User: Here are a YCII-related domain-containing protein and an 88-residue minibinder.

Target: MKYLLLGYTSAAAWDAATAEKPSPEALAAFAVYRRFERELLDTGELLSTEGLGHPAVSTTVHRTPDGTTATDGPFAELKEVLASFAVIDVVDRERAVEIASRIVEVLGEPIEIRPVMGEDFTA

Starting binder: SEKAAAVAAAKQELEVLMDELIDIGEEAALANKNDPELFRELAKEYGEKLNRYEEILEKHKIQSSYYLFPENVLKQFYLWILLQLKKQ

Predicted starting complex, target first:
């Protein structure tokens, strides 16, 4: 079953443009995350993952009474912004939660799990 | 295409450099308090490999997300190395 893991961060932290603390602890957390990522690639559970650009580089397209329009920026100005995604293929939702929980534990930022709807999707 | 293949090869080299930088960085963190000469040697090696990593990114115009991308973590750790060297 496929799920999106949607990684969020605060707009304030992203707008600050710096990691707050250069430290060995940050490198160690990244090292743990990368080993876990490698494990998920080896099991076939991680299909792809990408970081996203800042919301300010978005374009929002929507319909108006006069036709479609494109505006610079995100659909809504939010305090929590989407920063990354991963596509996983796992046996069930419990495994998806386990994976996301492990990433949150290591990196400290929230993950939303969204099922990818398909022929074999079961709630 | 040849350009897509070159970018794919560059990304593979970046994966190798990333693993090497993590390993050197973790070793440097352990050496920092106990072995200043080893720390200086590891700092030099880290800086050289980070420079190579950044050269590949620029050459192939590979961009990263600002927050969780490996380049940011690797660069922030090098700033930490430089701060530790000033204390010696």
């Amino acid at each position: 079953m496929k799920y999106l893991l949607l990684g969020y961060t605060s707009a304030a932290a992203w707008d600050a443009a710096t990691a707050e603390k250069p430290s060995p602890e940050a490198l160690a957390a990244f090292a743990v995350y990368r080993r876990f990522e490698r494990e998920l690639l080896d099991t076939g559970e991680l299909l792809s993952t990408e970081g996203l650009g800042h919301p300010a580089v978005s374009t929002t397209v929507h319909r108006t009474p006069d036709g479609t329009t494109a505006t610079d920026g995100p659909f809504a100005e939010l305090k929590e912004v989407l920063a990354s995604f991963a596509v996983i293929d796992v046996v069930d939702r419990e495994r998806a939660v386990e994976i996301a929980s492990r990433i949150v534990e290591v990196l400290g930022e929230p993950i939303e799990i969204r099922p990818v709807m398909g022929e074999d999707f079961t709630a | 295409s040849e350009k897509a293949a070159a970018v794919a090869a560059a990304k593979q080299e970046l994966e190798v450099l990333m693993d090497e930088l993590i390993d050197i960085g973790e070793e440097a963190a352990l050496a920092n308090k106990n072995d200043p000469e080893l720390f200086r040697e590891l700092a030099k090696e880290y800086g050289e490999k980070l420079n190579r990593y950044e050269e590949i990114l620029e050459k192939h115009k590979i961009q990263s997300s600002y927050y969780l991308f490996p380049e940011n973590v690797l660069k922030q750790f090098y700033l930490w190395i430089l701060l530790q060297l000033k204390k010696q």

How does the binder sit?

Advisor: Every structure and outcome here is computed, not measured. On binder helix 1, M18 and I22 lie against target F30, while E15, D19 and E26 form salt bridges among target R34, R35 and R38. Helix 3 places V73, F77 and W80 along the target stretch from S23 to F30. This design is the reference until a variant outranks it.

User: The first step mutates binder Y to H at position 67. The tyrosine touches target T9 and hydrogen-bonds to target E109.

Advisor: The ranking hardly moves. H67 has no stable contact, so those interactions seem dispensable.

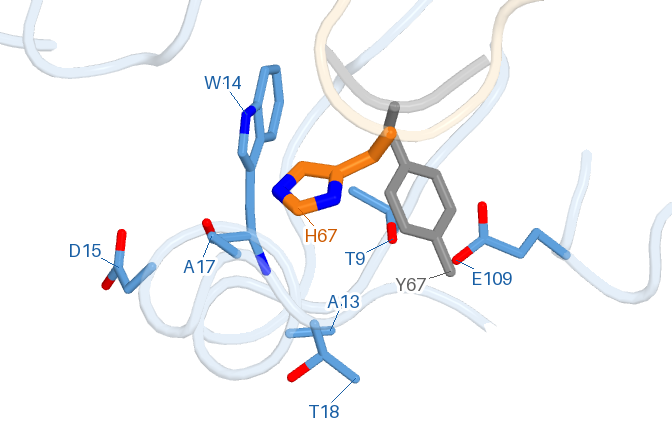
Y to H at position 67 near target T9 and E109, with the old side chain gray, the new orange and the target blue. In every panel, a dashed line is a polar contact in that particular model; the discussion ignores those that don't recur across predictions.

User: What about I to M at position 22 with E to K at position 26? I22 touches target F30 and A31; E26 pairs with target R35.

Advisor: A large predicted loss follows, with no reliable pose. Lysine may repel that arginine, but neither mutation is isolated.

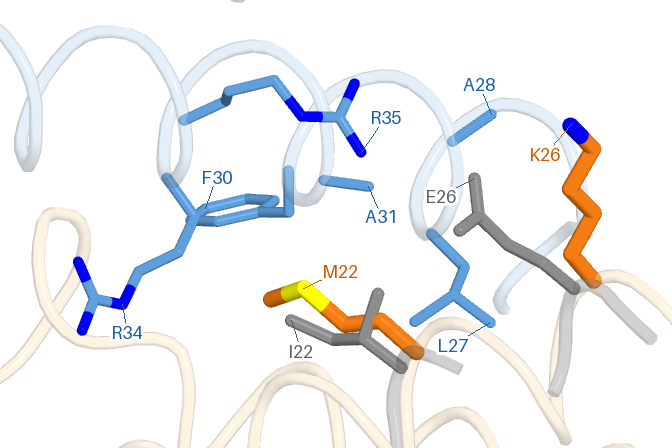
I to M at position 22 and E to K at position 26, near target F30 and R35.

User: And F to Y at position 77 with W to M at position 80? The original rings cover target S23, P24 and L27.

Advisor: This ranks far worse, and placement becomes uncertain. The patch may need large nonpolar rings.

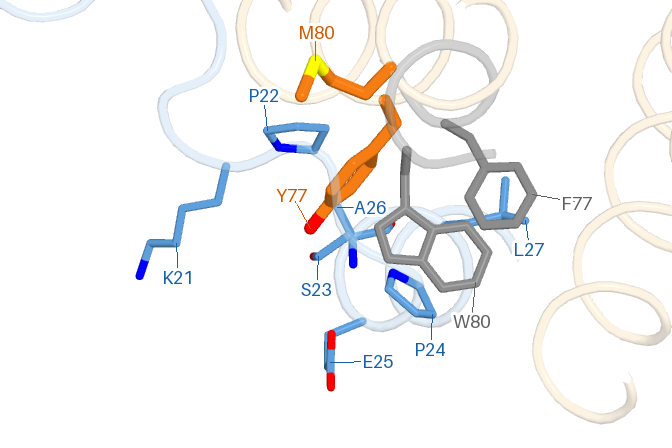
F to Y at position 77 and W to M at position 80, overlaid on the reference pose near target P24.

User: Take A to M at position 29 and S to Y at position 65. A29 grazes target P24; S65 touches target L52.

Advisor: The pair is predicted to strengthen binding and becomes the reference. M29 rests on target P24, Y65 skims target L52 and G53, and binder L79 and L83 reach target P22. Added nonpolar contact may explain it.

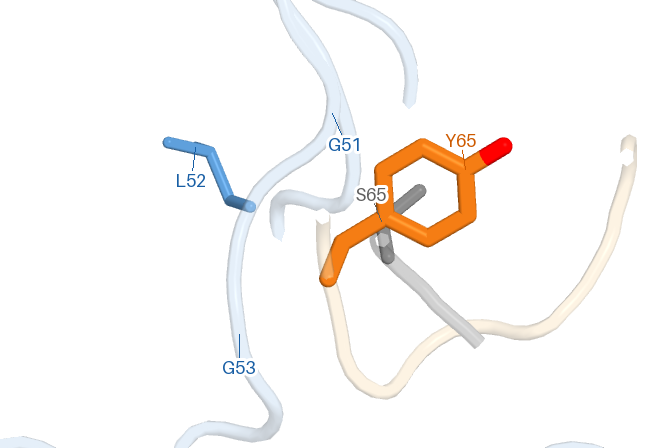
S to Y at position 65, near target L52 and G53.

User: How about F to D at position 69 with F to I at position 77? F69 lacks a steady partner; F77 touches target P24 and L27.

Advisor: The modelled interface deteriorates sharply, leaving no dependable pose. Either the added charge or a lost ring could be responsible.

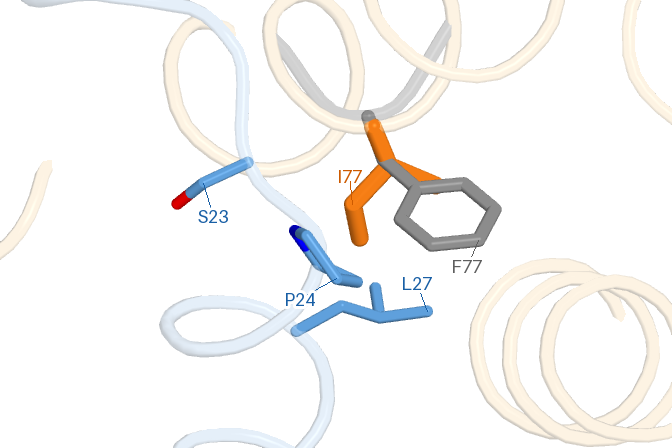
F to I at position 77, overlaid on the reference pose near target P24 and L27.

User: And E to D at position 26, the partner of target R35?

Advisor: It ranks worse. The salt bridge disappears, probably because aspartate is too short.

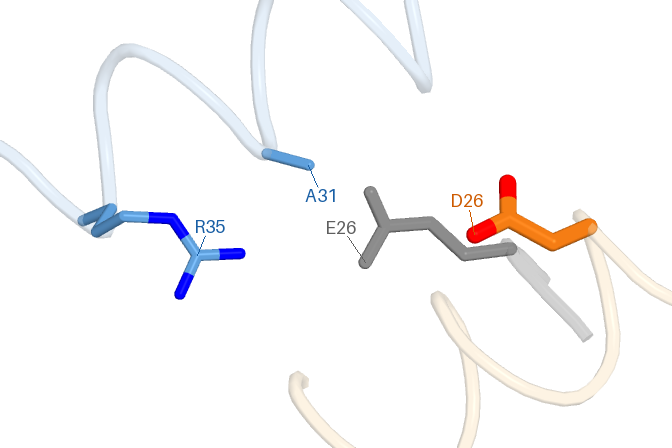
E to D at position 26, near target R35.

User: Consider F to W at position 69, which has no regular contact.

Advisor: Predicted binding is about the same, although W69 reaches target F30 and L107. The contacts do not explain the tie.

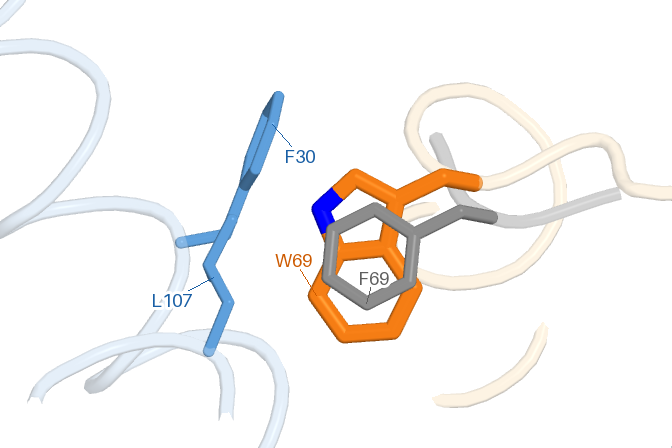
F to W at position 69, near target F30 and L107.

User: What of D to E at position 19 with F to Q at position 77? D19 pairs with target R34 and R38; F77 covers target P24 and L27.

Advisor: Binding is predicted to weaken greatly, and no clear pose emerges. Polar glutamine probably suits that patch poorly, though E19 may contribute.

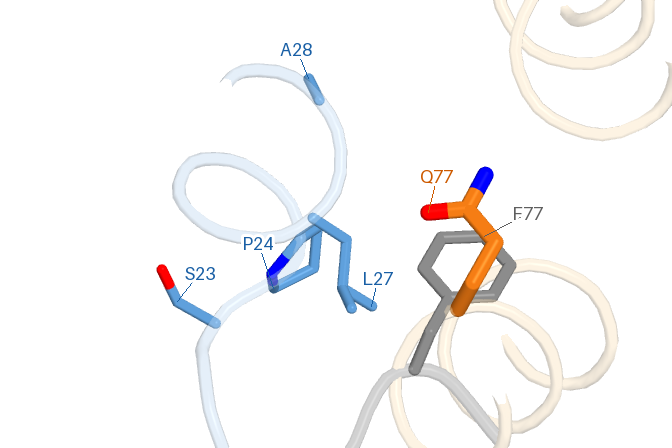
F to Q at position 77, near target P24 and L27.

User: At those same contacts, D to L at position 19 with F to R at position 77?

Advisor: That ranks far worse, without a credible pose. Removing an acid and putting charge on a nonpolar patch could both hurt.

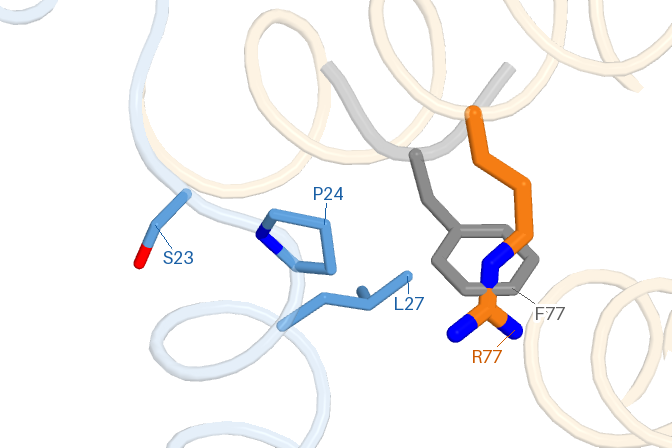
F to R at position 77, near target P24 and L27.

User: Next is Y to R at position 66 with F to P at position 69. Only Y66 has a steady partner, target W14.

Advisor: The rank holds about level. R66 touches target G51 and P69 stays unengaged, suggesting neither ring is essential here.

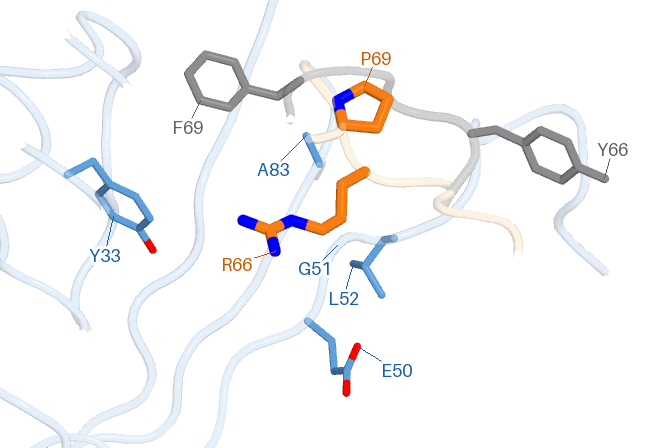
Y to R at position 66 and F to P at position 69 near target G51, with the old binder overlaid on the new pose.

User: From that same reference, Y to R at position 66 with F to S at position 69?

Advisor: Again, little predicted change. R66 trades target W14 for G51, and S69 finds no partner.

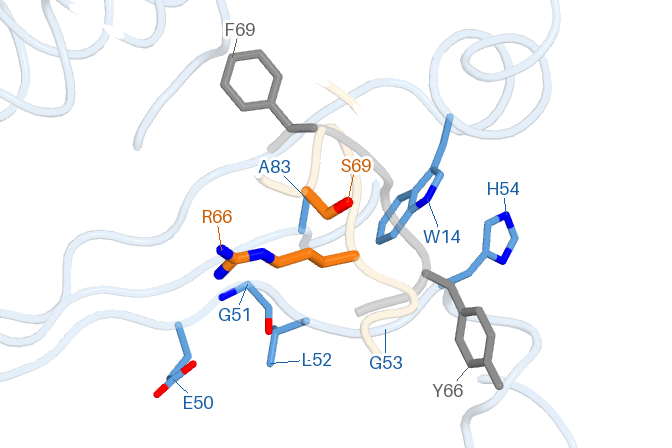
Y to R at position 66 and F to S at position 69, near target W14 and G51.

User: What about I to W at position 22 with Y to I at position 67? I22 touches target F30, A31 and R34; Y67 now touches target W14.

Advisor: The predicted loss is large and the pose unresolved. Tryptophan may be too bulky, though its effect is not isolated.

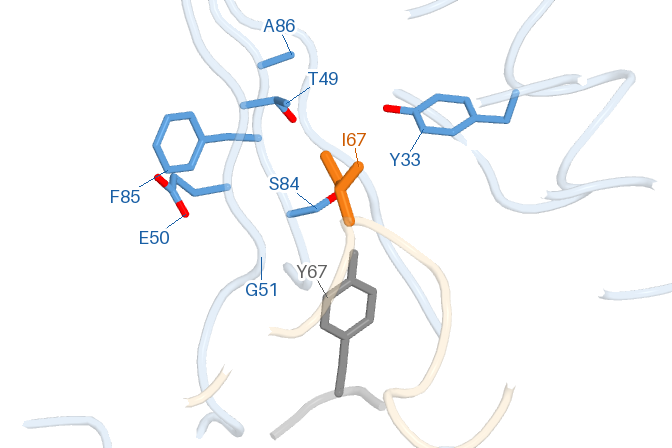
Y to I at position 67, overlaid on the reference pose near target Y33 and E50.

User: And I to D at position 22 alone, against that same patch?

Advisor: It ranks far worse, with no trustworthy placement. Nonpolar packing seems necessary there, despite the nearby arginine.

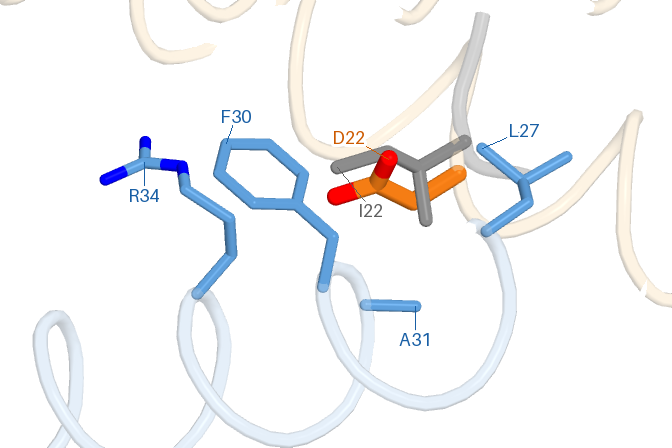
I to D at position 22, near target F30, A31 and R34.

User: Take D to K at position 19 with M to Q at position 29. D19 pairs with target R34 and R38; M29 touches target P24.

Advisor: The modelled interface deteriorates badly, and docking is uncertain. Lysine may repel the arginines, and losing methionine could add to the cost.

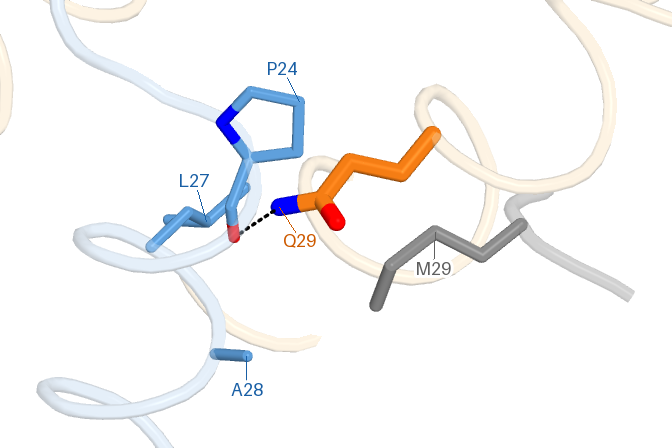
M to Q at position 29, near target P24.

User: How about I to H at position 22 with E to Q at position 26, currently contacting target F30 and R35 respectively?

Advisor: They are predicted to weaken binding severely, with no settled pose. Nonpolar packing and charge pairing probably both suffer.

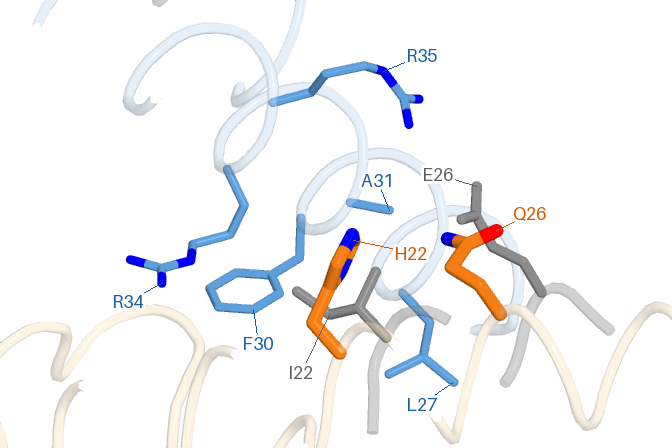
I to H at position 22 and E to Q at position 26, near target F30 and R35.

User: And Y to F at position 46, on helix 2? The tyrosine only brushes target L27.

Advisor: A large predicted gain makes this the reference. F46 has no steady target contact, but the pose shifts: binder S64 hydrogen-bonds to the target G51 backbone and Y65 to target T9, while M29 leaves target P24. Removing the hydroxyl appears to act indirectly, perhaps through the binder's own packing.

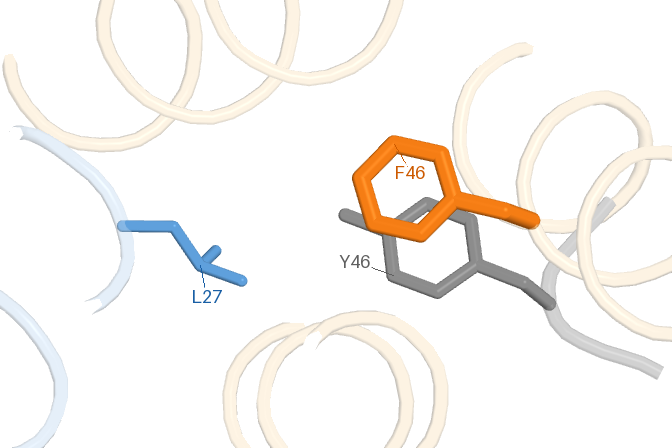
Y to F at position 46, near target L27.

User: The next step is Y to R at position 66 with P to A at position 70. Y66 now hydrogen-bonds to target R34 and E37; P70 touches target F30.

Advisor: This ranks better and is carried forward. R66 forms a salt bridge with target E37, despite nearing the target's positive R34. A70 keeps the ring contact, and binder K11 pairs with target E50. Arginine brought no gain in earlier pairs, so the shifted pose or helix-friendly alanine may matter.

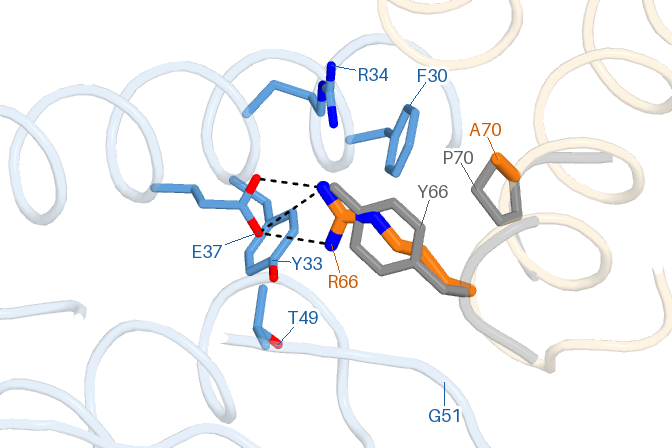
Y to R at position 66 and P to A at position 70, near target F30 and E37.

User: Consider F to L at position 69 with L to Y at position 74. F69 now touches target F30, L107 and E109; L74 grazes target L27.

Advisor: The ranking is essentially unchanged. L69 disengages while Y74 meets target L27 and F30, perhaps an even trade.

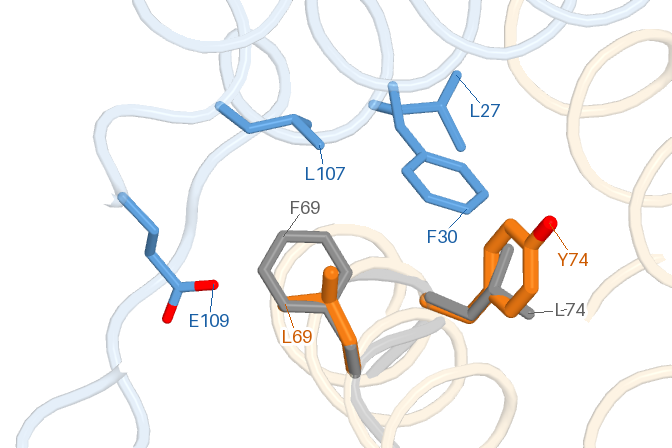
F to L at position 69 and L to Y at position 74, near target L27 and F30.

User: And E to Q at position 15 with Q to E at position 63? E15 pairs with target R34 but lies near target E37; Q63 skims target L52 and G53.

Advisor: Neither gain nor loss is predicted. Q15 only grazes the arginine, and E63 stays peripheral. Relieved repulsion may offset the lost salt bridge.

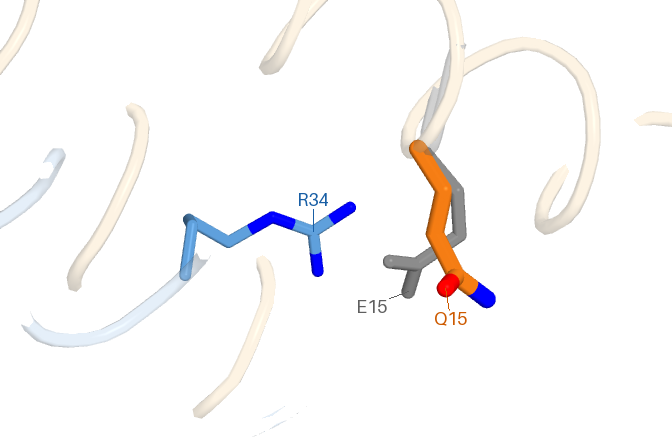
E to Q at position 15, near target R34.

User: Which design ranks best overall?

Advisor: The one carrying M29, F46, Y65, R66 and A70. It ranks far better than the start, with a confidently predicted interface.

Its sequence: SEKAAAVAAAKQELEVLMDELIDIGEEAMLANKNDPELFRELAKEFGEKLNRYEEILEKHKIQSYRYLFAENVLKQFYLWILLQLKKQ

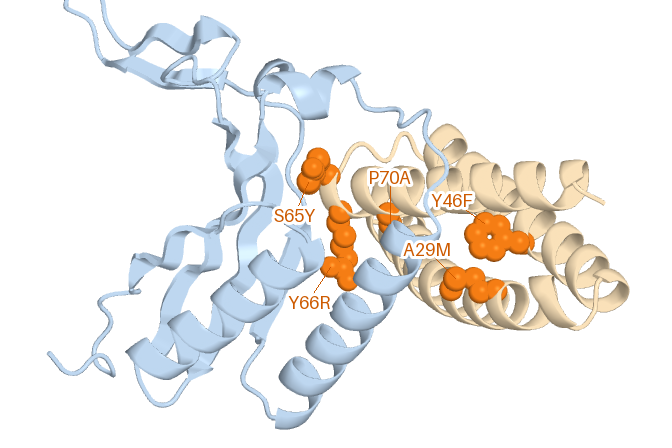
The final complex, with the target pale blue, the binder pale orange and mutated side chains as orange spheres.

User: What does this target want from a binder?

Advisor: The predictions favor a nonpolar center: binder M18, I22 and V73 around target F30, with F77 and W80 over target P22, P24 and L27. Beside it, they favor acids, with D19 facing target R34 and the longer E26 reaching target R35.

F46 is preferred over tyrosine, in a pose where Y65 hydrogen-bonds to target T9. R66, facing target E37, is favored together with A70, while position 69 tolerates several side chains.

The predictions argue against aspartate at positions 22 or 26 and, from paired mutations only, against replacing F77 or placing lysine opposite the target's arginines.